Fitting a nanobody to a fructose phosphotransferase

How does a binder grip a surface crowded with charges of both signs? This site on protein-N(pi)-phosphohistidine--D-fructose phosphotransferase mixes acidic and basic side chains with a phenylalanine and an isoleucine, spread over helices and loops. A nanobody has to cover the oily parts while offering partners to the polar groups it takes out of water.

The target sequence is: MTTRAGRDEIQPFSSERNLHIVAVTACATGVAHTYMAAEQLEKLAKQYHFAIKIETQGVLGLKNPITDKDIFESELAIIASDITIDNPSRFDGCRILNVCINSLLLKPAEVIAAMRKSLNLPRGNVIDL

The starting nanobody is: QVQLVESGGGLVQAGGSLRLSCGASGTGISIQIAGWYRQASGKQRELVASIDSDGNTDYADSVKGRFTISRDNAKNTVYLQMNSLKPEDTAVYYCKARILRGGRYSDYWGQGTQVTVSS

Modelled complex:
């Protein structure tokens, strides 16, 4: 029986915790999926009570860029992308969760579980979901 | 391994001043961005001040005009000058730095230093 603490137990991230998450969404066409991924992340942030700043890398250009200060303040970077994002080395040393957009859209509970796992690991860990 | 060592905390009366220092040990390092966080008993850790490699600073609203962050790149040291201290500033203060070494970034935390402001 392996369904103990930390597995499938969906709890909100504390509303009194200043948990800062940064994210980048990108897809090959830079259109619907990029923005659908961003919308899904905003939904999850409301549902699970964490702060998120989301950069989108779309065909119409880069929107809401993640700055060095945003990265410095963050506890985790979510790379929700089907392509290589612009300047990926800026996230070196962070907790990183890589997820393809389809998985984010179809399996959001697994994304939340992966976030909890990453936050319990040392900085620099990389999870490929 | 790089270590951050804080100093300068202590007990001070309201209206007083303290200067915190955070030295990064190690060779071949470059502090990309550094900051001071604080955590009061029973409260969340909050960013108080940050400074990037260009010297750009940012402050929490609660400390603007009273606290000044600065850095000395030659000594790999970051400072927090805390003036006009209030009892509400009582907390453990933590240094954090994002450091570039060997072409790679890593984040480091100090162990924390207690600041206690009595009225």
């Amino acid at each position: 029986m392996t369904t103990r603490a930390g597995r499938d137990e969906i709890q909100p991230f504390s509303s009194e915790r200043n948990l800062h998450i940064v994210a980048v969404t990108a897809c090959a066409t830079g259109v619907a999926h990029t923005y659908m991924a961003a919308e899904q992340l905003e939904k999850l942030a409301k549902q699970y009570h964490f702060a998120i700043k989301i950069e989108t890398q779309g065909v119409l250009g880069l929107k809401n860029p993640i700055t060095d200060k945003d990265i410095f303040e963050s506890e985790l970077a979510i790379i929700a992308s089907d392509i290589t994002i612009d300047n990926p080395s800026r996230f070196d040393g962070c907790r990183i969760l890589n997820v393809c957009i389809n998985s984010l859209l179809l399996k959001p509970a697994e994304v939340i579980a992966a976030m909890r796992k990453s936050l319990n690991l040392p900085r620099g860990n990389v999870i490929d979901l | 391994q790089v270590q951050l060592v804080e100093s300068g905390g202590g007990l001070v009366q309201a209206g007083g001043s303290l200067r915190l220092s955070c030295g990064a040990s190690g060779t071949g390092i470059s502090i990309q961005i550094a900051g001071w966080y604080r955590q009061a008993s029973g409260k969340q850790r909050e960013l108080v001040a940050s400074i990037d490699s260009d010297g750009n600073t940012d402050y929490a609203d609660s400390v603007k005009g009273r606290f000044t962050i600065s850095r000395d790149n030659a000594k790999n040291t970051v400072y927090l000058q805390m003036n006009s201290l209030k009892p509400e500033d009582t907390a453990v203060y933590y240094c954090k730095a994002r450091i570039l070494r060997g072409g790679r970034y890593s984040d480091y935390w100090g162990q924390g230093t207690q600041v206690t402001v009595s009225s």

Every structure and every verdict on binding here comes from calculation, with no experiment behind it. Residues are numbered sequentially along each chain, not by an antibody scheme. All mutations are in the nanobody, and each mutant is built from and compared with the working design, the best one so far.

1. What happens with p.Ser30Arg in CDR1 and p.Asp107Ile in CDR3? The mutant comes out ahead in the prediction and becomes the working design. Position 30 makes no lasting contact in either form. Asp107 only grazes target Gly93 and Arg123, whereas Ile107 rests against Arg123, whose hydrocarbon stem can suit a nonpolar partner. Elsewhere, binder Gln32 settles against target Asp68, and binder Arg98 loses a hydrogen bond to the backbone of target Asp92. The isoleucine seems the likelier contributor, but neither mutation is tested alone.

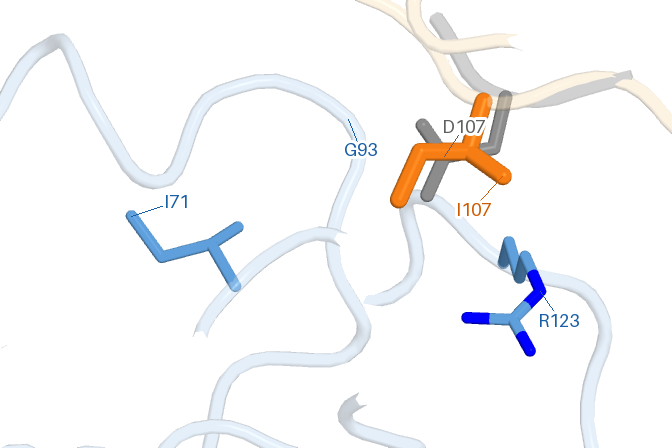
The p.Asp107Ile site, with the old side chain in gray, the new one in orange, and target Ile71, Gly93 and Arg123 in blue. Each close-up shows one of several predicted models, with close polar atoms joined by dashes; the description keeps to bonds found in a majority of the models.

2. How does p.Tyr105Gly in CDR3 fare? It ranks lower. The tyrosine brushes target Ser89, Asp92 and Gly93, while glycine keeps no steady contact. Even light coverage by a ring may be useful, or the ring may help shape the loop.

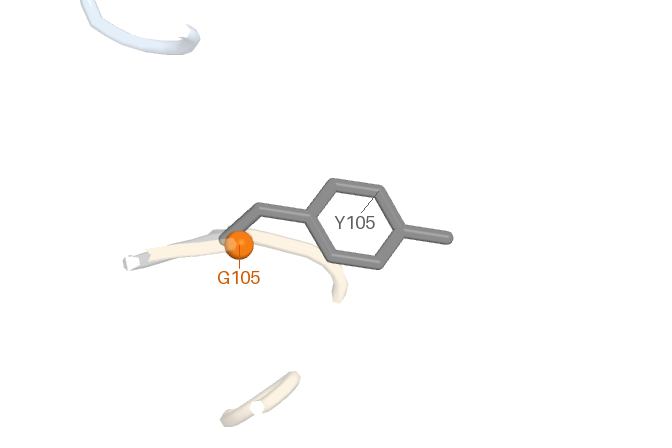
The p.Tyr105Gly site, with the old binder laid onto the new pose and no target residue near enough to draw.

3. What about p.Ala34Pro in CDR1 together with p.Tyr105Phe? The calculation strongly disfavors the pair and finds no reliable placement for the nanobody. In the working design, Ala34 lies at the edge of target Phe72, and Tyr105 skims the region around target Asp92. Proline removes a backbone hydrogen-bond donor and could distort the fold, a more drastic change than losing a hydroxyl, though this mutant cannot separate the two.

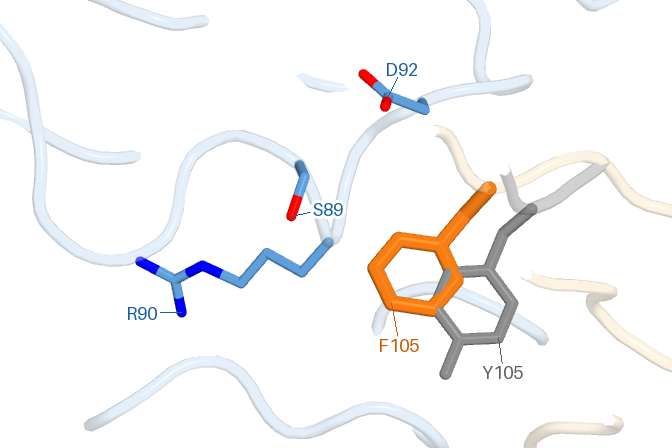
The p.Tyr105Phe site with target Ser89, Arg90 and Asp92.

4. Where do two added rings, p.Ala34Trp and p.Ala97Phe in CDR3, leave the design? It is a poorer predicted binder. Like the alanines, both rings make only glancing contact with target Phe72. Binder Ile33, Arg98 and Tyr105 gain packing, but binder Gln32 loses its hold on target Asp68, and binder Gln44 leaves target Glu16. The bulk appears to shift the interface without filling a useful space.

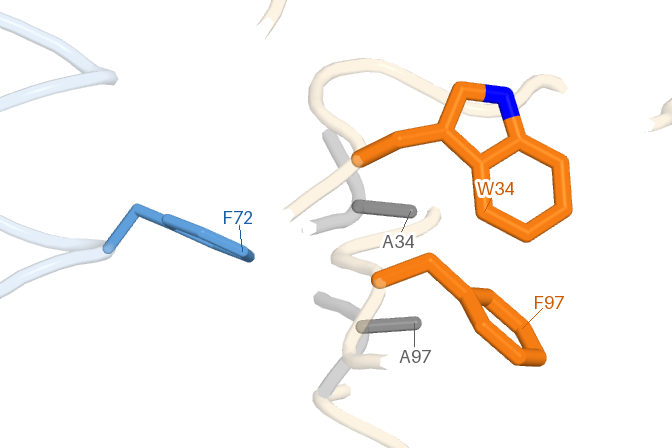
The p.Ala34Trp and p.Ala97Phe sites with target Phe72.

5. What follows from combining p.Ala34Met with p.Arg98Lys and p.Arg104Trp in CDR3? This mutant ranks far lower, and its bound position is uncertain. Before the change, Ala34 has little contact and Arg104 none that persists, but Arg98 forms a salt bridge with target Asp68 and a hydrogen bond to the backbone of target Arg90. Lysine keeps the charge yet may be unable to span both partners. Either of the other mutations could also be responsible.

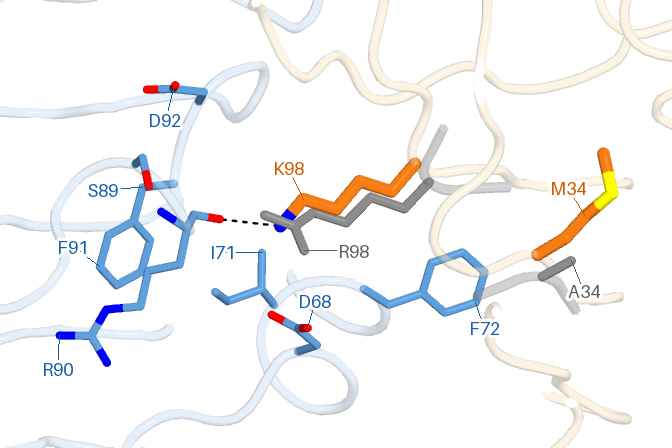
The p.Arg98Lys and p.Ala34Met sites with target residues including Asp68, Phe72 and Arg90.

6. How does the calculation treat p.Lys96Tyr and p.Ile107Ser, both in CDR3? They come out far behind, with no trustworthy model of the complex. Lys96 lies against target Phe72 and hydrogen-bonds to its backbone, while Ile107 leans on target Arg123. A rigid ring and a small polar group probably cannot take over those roles, though their shares of the loss are unknown.

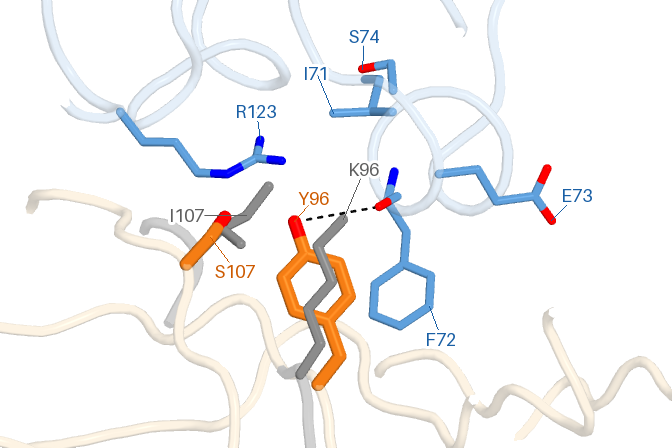
The p.Lys96Tyr and p.Ile107Ser sites with target Ile71 through Ser74 and Arg123.

7. What does p.Ala34Gly do alone? It ranks about level and is not kept. Both residues only skim target Phe72, and binder Ile33 picks up contact with target Asp68. The alanine's methyl group seems to contribute little.

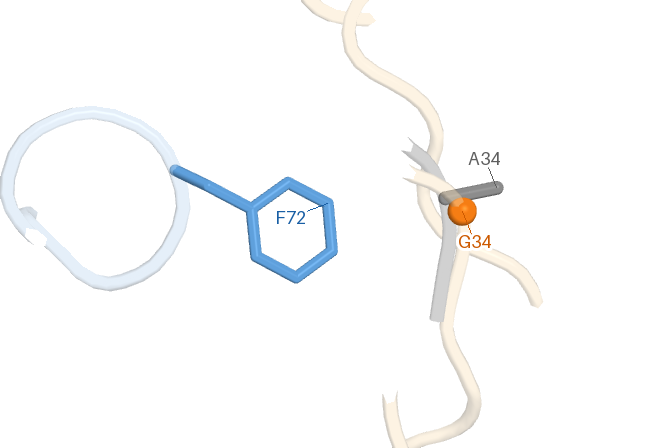
The p.Ala34Gly site with target Phe72.

8. And what does p.Lys96Ser do alone? It is expected to hurt badly. Serine still touches target Phe72 and removes a positive charge from beside target Arg123, but the hydrogen bond to the Phe72 backbone disappears. Lysine's reach to that backbone apparently outweighs any repulsion.

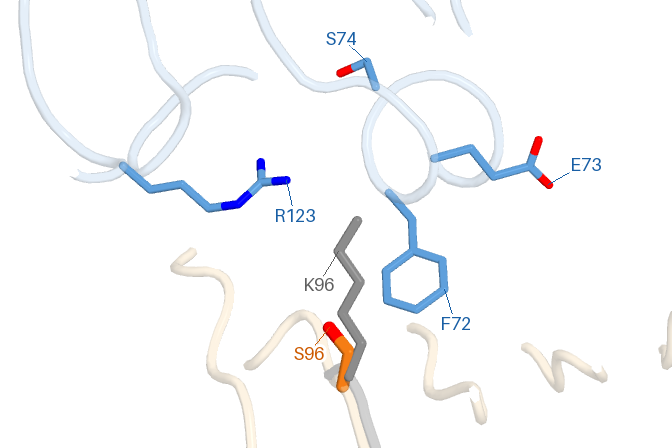
The p.Lys96Ser site with target Phe72, Glu73, Ser74 and Arg123.

9. What if p.Ala34Met is paired with p.Arg98Asn? The result is a much poorer predicted binder that cannot be placed with confidence. Short, neutral asparagine cannot reproduce the salt bridge from Arg98 to target Asp68. Methionine might also crowd the spot where Ala34 grazes target Phe72, so the cause remains ambiguous.

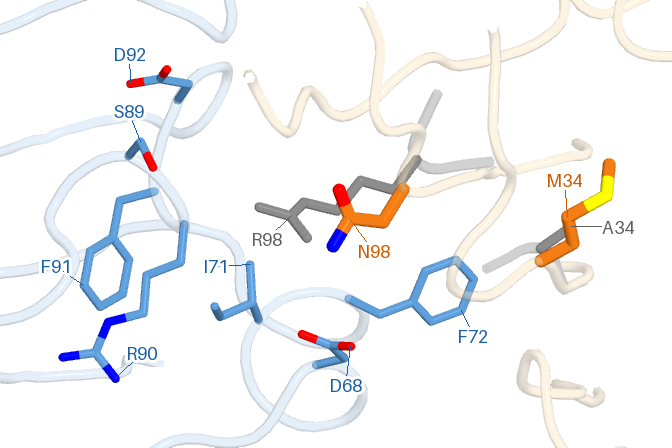
The p.Arg98Asn and p.Ala34Met sites with target residues including Asp68, Phe72 and Arg90.

10. Where does p.Tyr105Val land? It falls behind the working design. Valine lightly touches target Ser89, Arg90 and Asp92, much the same patch as tyrosine. Binder Gln32 lets go of target Asp68, binder Trp109 meets target Arg123, and binder Arg45 replaces Lys96 as the like charge near that arginine. Taken with the glycine result, this suggests that a ring at 105 helps seat the nanobody.

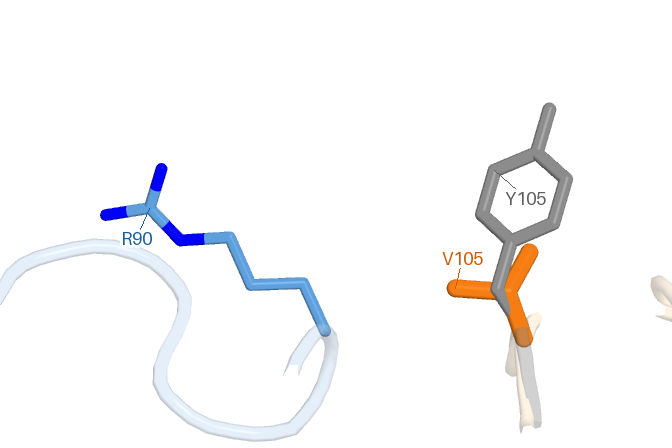
The p.Tyr105Val site with target Arg90, the old binder laid onto the new pose.

11. What comes of p.Gln32Asn in CDR1, p.Ser53Asp in CDR2 and p.Tyr105Phe? The calculation favors the trio, and all three enter the working design. Asn32 keeps the hydrogen bond to target Asp68, while packing against that residue passes to binder Ile33. Position 53 has no stable contact before or after. Phe105 retains the tyrosine's light contacts and adds one with target Arg90. No single mutation earns the credit, but phenylalanine is evidently tolerated here, which casts suspicion on the proline in mutant 3.

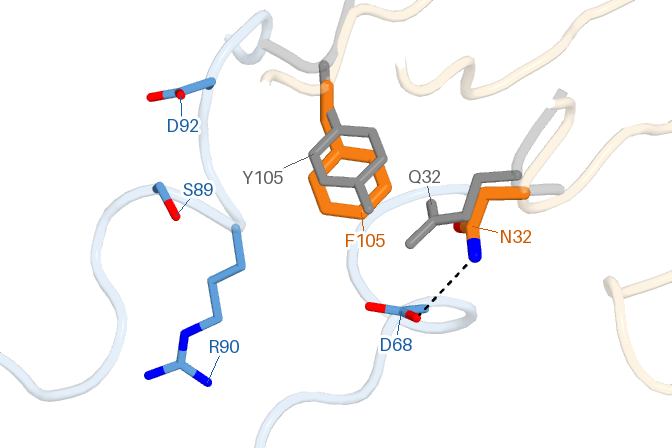
The p.Tyr105Phe and p.Gln32Asn sites with target Asp68, Ser89, Arg90 and Asp92.

12. How does p.Ile33Val in CDR1 compare? The prediction is essentially unchanged, and isoleucine stays. Valine covers the same target residues, Asp68, Lys69 and Phe72, so either branched hydrocarbon seems adequate. Target Lys69 gains contacts with binder Asp52 and Asn56 but loses packing with binder Asp58, and binder Asp53 comes near the like charge of target Asp68.

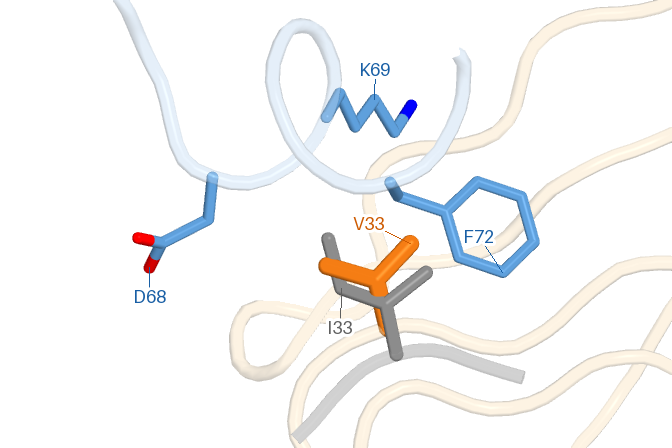
The p.Ile33Val site with target Asp68, Lys69 and Phe72.

13. What is the effect of p.Arg98Asn by itself? It ranks far lower and yields no dependable pose. In the working design, Arg98 pairs with target Asp68, lies along target Ile71 and hydrogen-bonds to the backbone of target Arg90. This replacement alone suffices for a large predicted loss, probably because asparagine has neither the length nor the charge for those jobs.

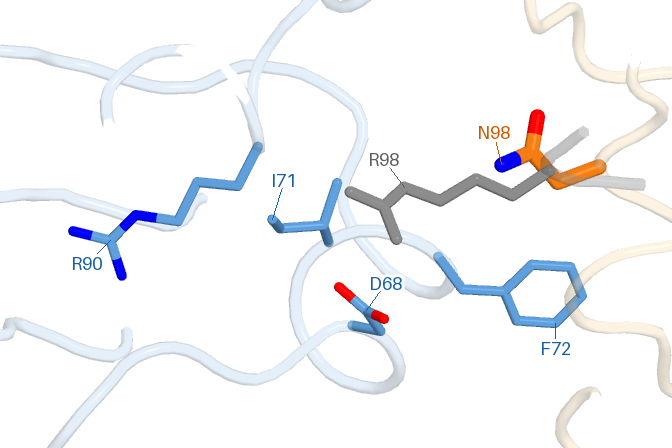
The p.Arg98Asn site with target Asp68, Ile71, Phe72 and Arg90.

14. How do p.Ser50Asp in CDR2, p.Lys96Arg and p.Ala97Val perform together? They are strongly disfavored. Where Ser50 makes only faint contact, Asp50 forms a salt bridge with target Lys69 and presses on target Phe72, but sits near the negative target Glu73. Arg96 keeps lysine's contacts, Val97 remains marginal, and binder Arg98 shifts its packing from target Ile71 to Phe72. Repulsion or burial of the new charge may cost something, but the contacts do not explain so large a drop.

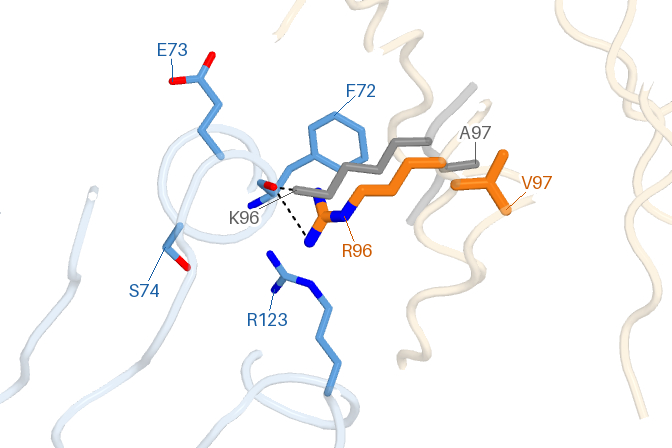
The p.Lys96Arg and p.Ala97Val sites with target Phe72, Glu73, Ser74 and Arg123.

15. What does p.Ser106Gly in CDR3 bring? It is expected to help and joins the working design. Position 106 only brushes target Asp92 and Gly93 either way, but binder Phe105 now rests on target Asp92, and binder Trp109 on target Arg123. Glycine's small size and backbone freedom may let the loop settle closer.

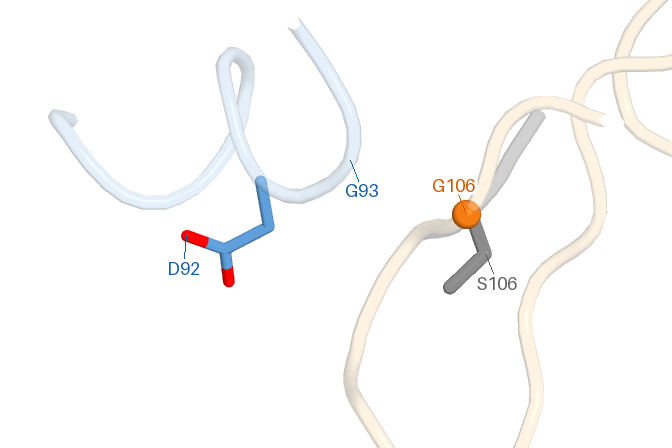
The p.Ser106Gly site with target Asp92 and Gly93.

16. What about p.Gly35Lys in CDR1 with p.Ser50Gly? The pair comes out far behind, without a convincing bound arrangement. Gly35 and Ser50 both border target Phe72, and Ser50 also grazes target Lys69. A long, charged lysine may not fit beside the ring, although the loss of serine could matter too.

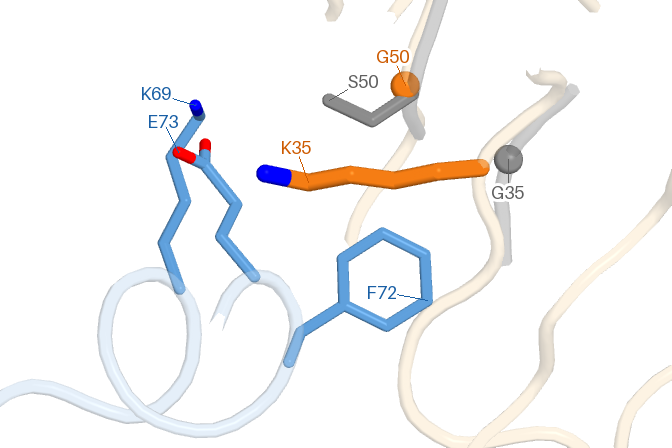
The p.Gly35Lys and p.Ser50Gly sites with target Lys69, Phe72 and Glu73, the mutant laid onto the earlier design's pose.

The best design overall is mutant 15, carrying p.Ser30Arg, p.Gln32Asn, p.Ser53Asp, p.Tyr105Phe, p.Ser106Gly and p.Asp107Ile. It is a far better predicted binder than the start, and its interface is modelled with confidence.

Its sequence is: QVQLVESGGGLVQAGGSLRLSCGASGTGIRINIAGWYRQASGKQRELVASIDDDGNTDYADSVKGRFTISRDNAKNTVYLQMNSLKPEDTAVYYCKARILRGGRFGIYWGQGTQVTVSS

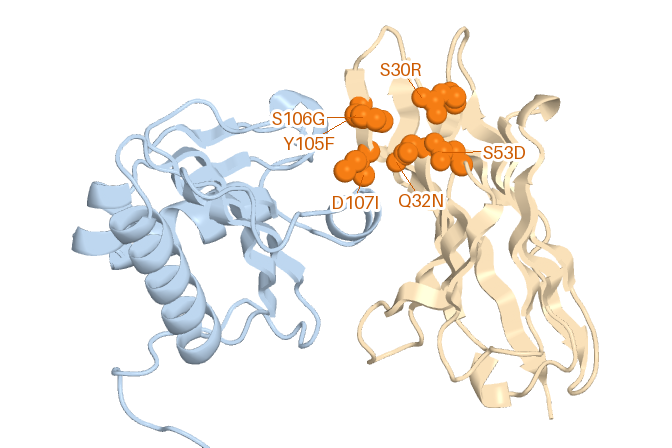
The whole final complex, with the target pale blue, the binder pale orange and side chains that differ from the start as orange spheres.

So what does this target want? The predictions favor long, basic side chains that reach its backbone: binder Lys96 to target Phe72, and binder Arg98 to target Arg90, with a salt bridge to target Asp68 as well. They favor nonpolar cover for target Phe72, supplied by binder Tyr37 and an isoleucine or valine at 33. In the final model, binder Asp58 and Arg104 pair with target Lys69 and Asp92 respectively, binder Leu47 lies against target Glu73, and binder Gln44 hydrogen-bonds to the backbone of target Ser15 and Arg17, though none of these is tested alone.

Further along CDR3, the calculation prefers a ring at 105, glycine at 106 and, less certainly, isoleucine at 107, which ends up against target Cys94 while binder Trp109 covers target Arg123. It disfavors short replacements at binder positions 96 and 98, removal of the ring at 105, and the tested combinations that put proline or extra bulk at 34, or larger side chains at 35 or 97, beside target Phe72.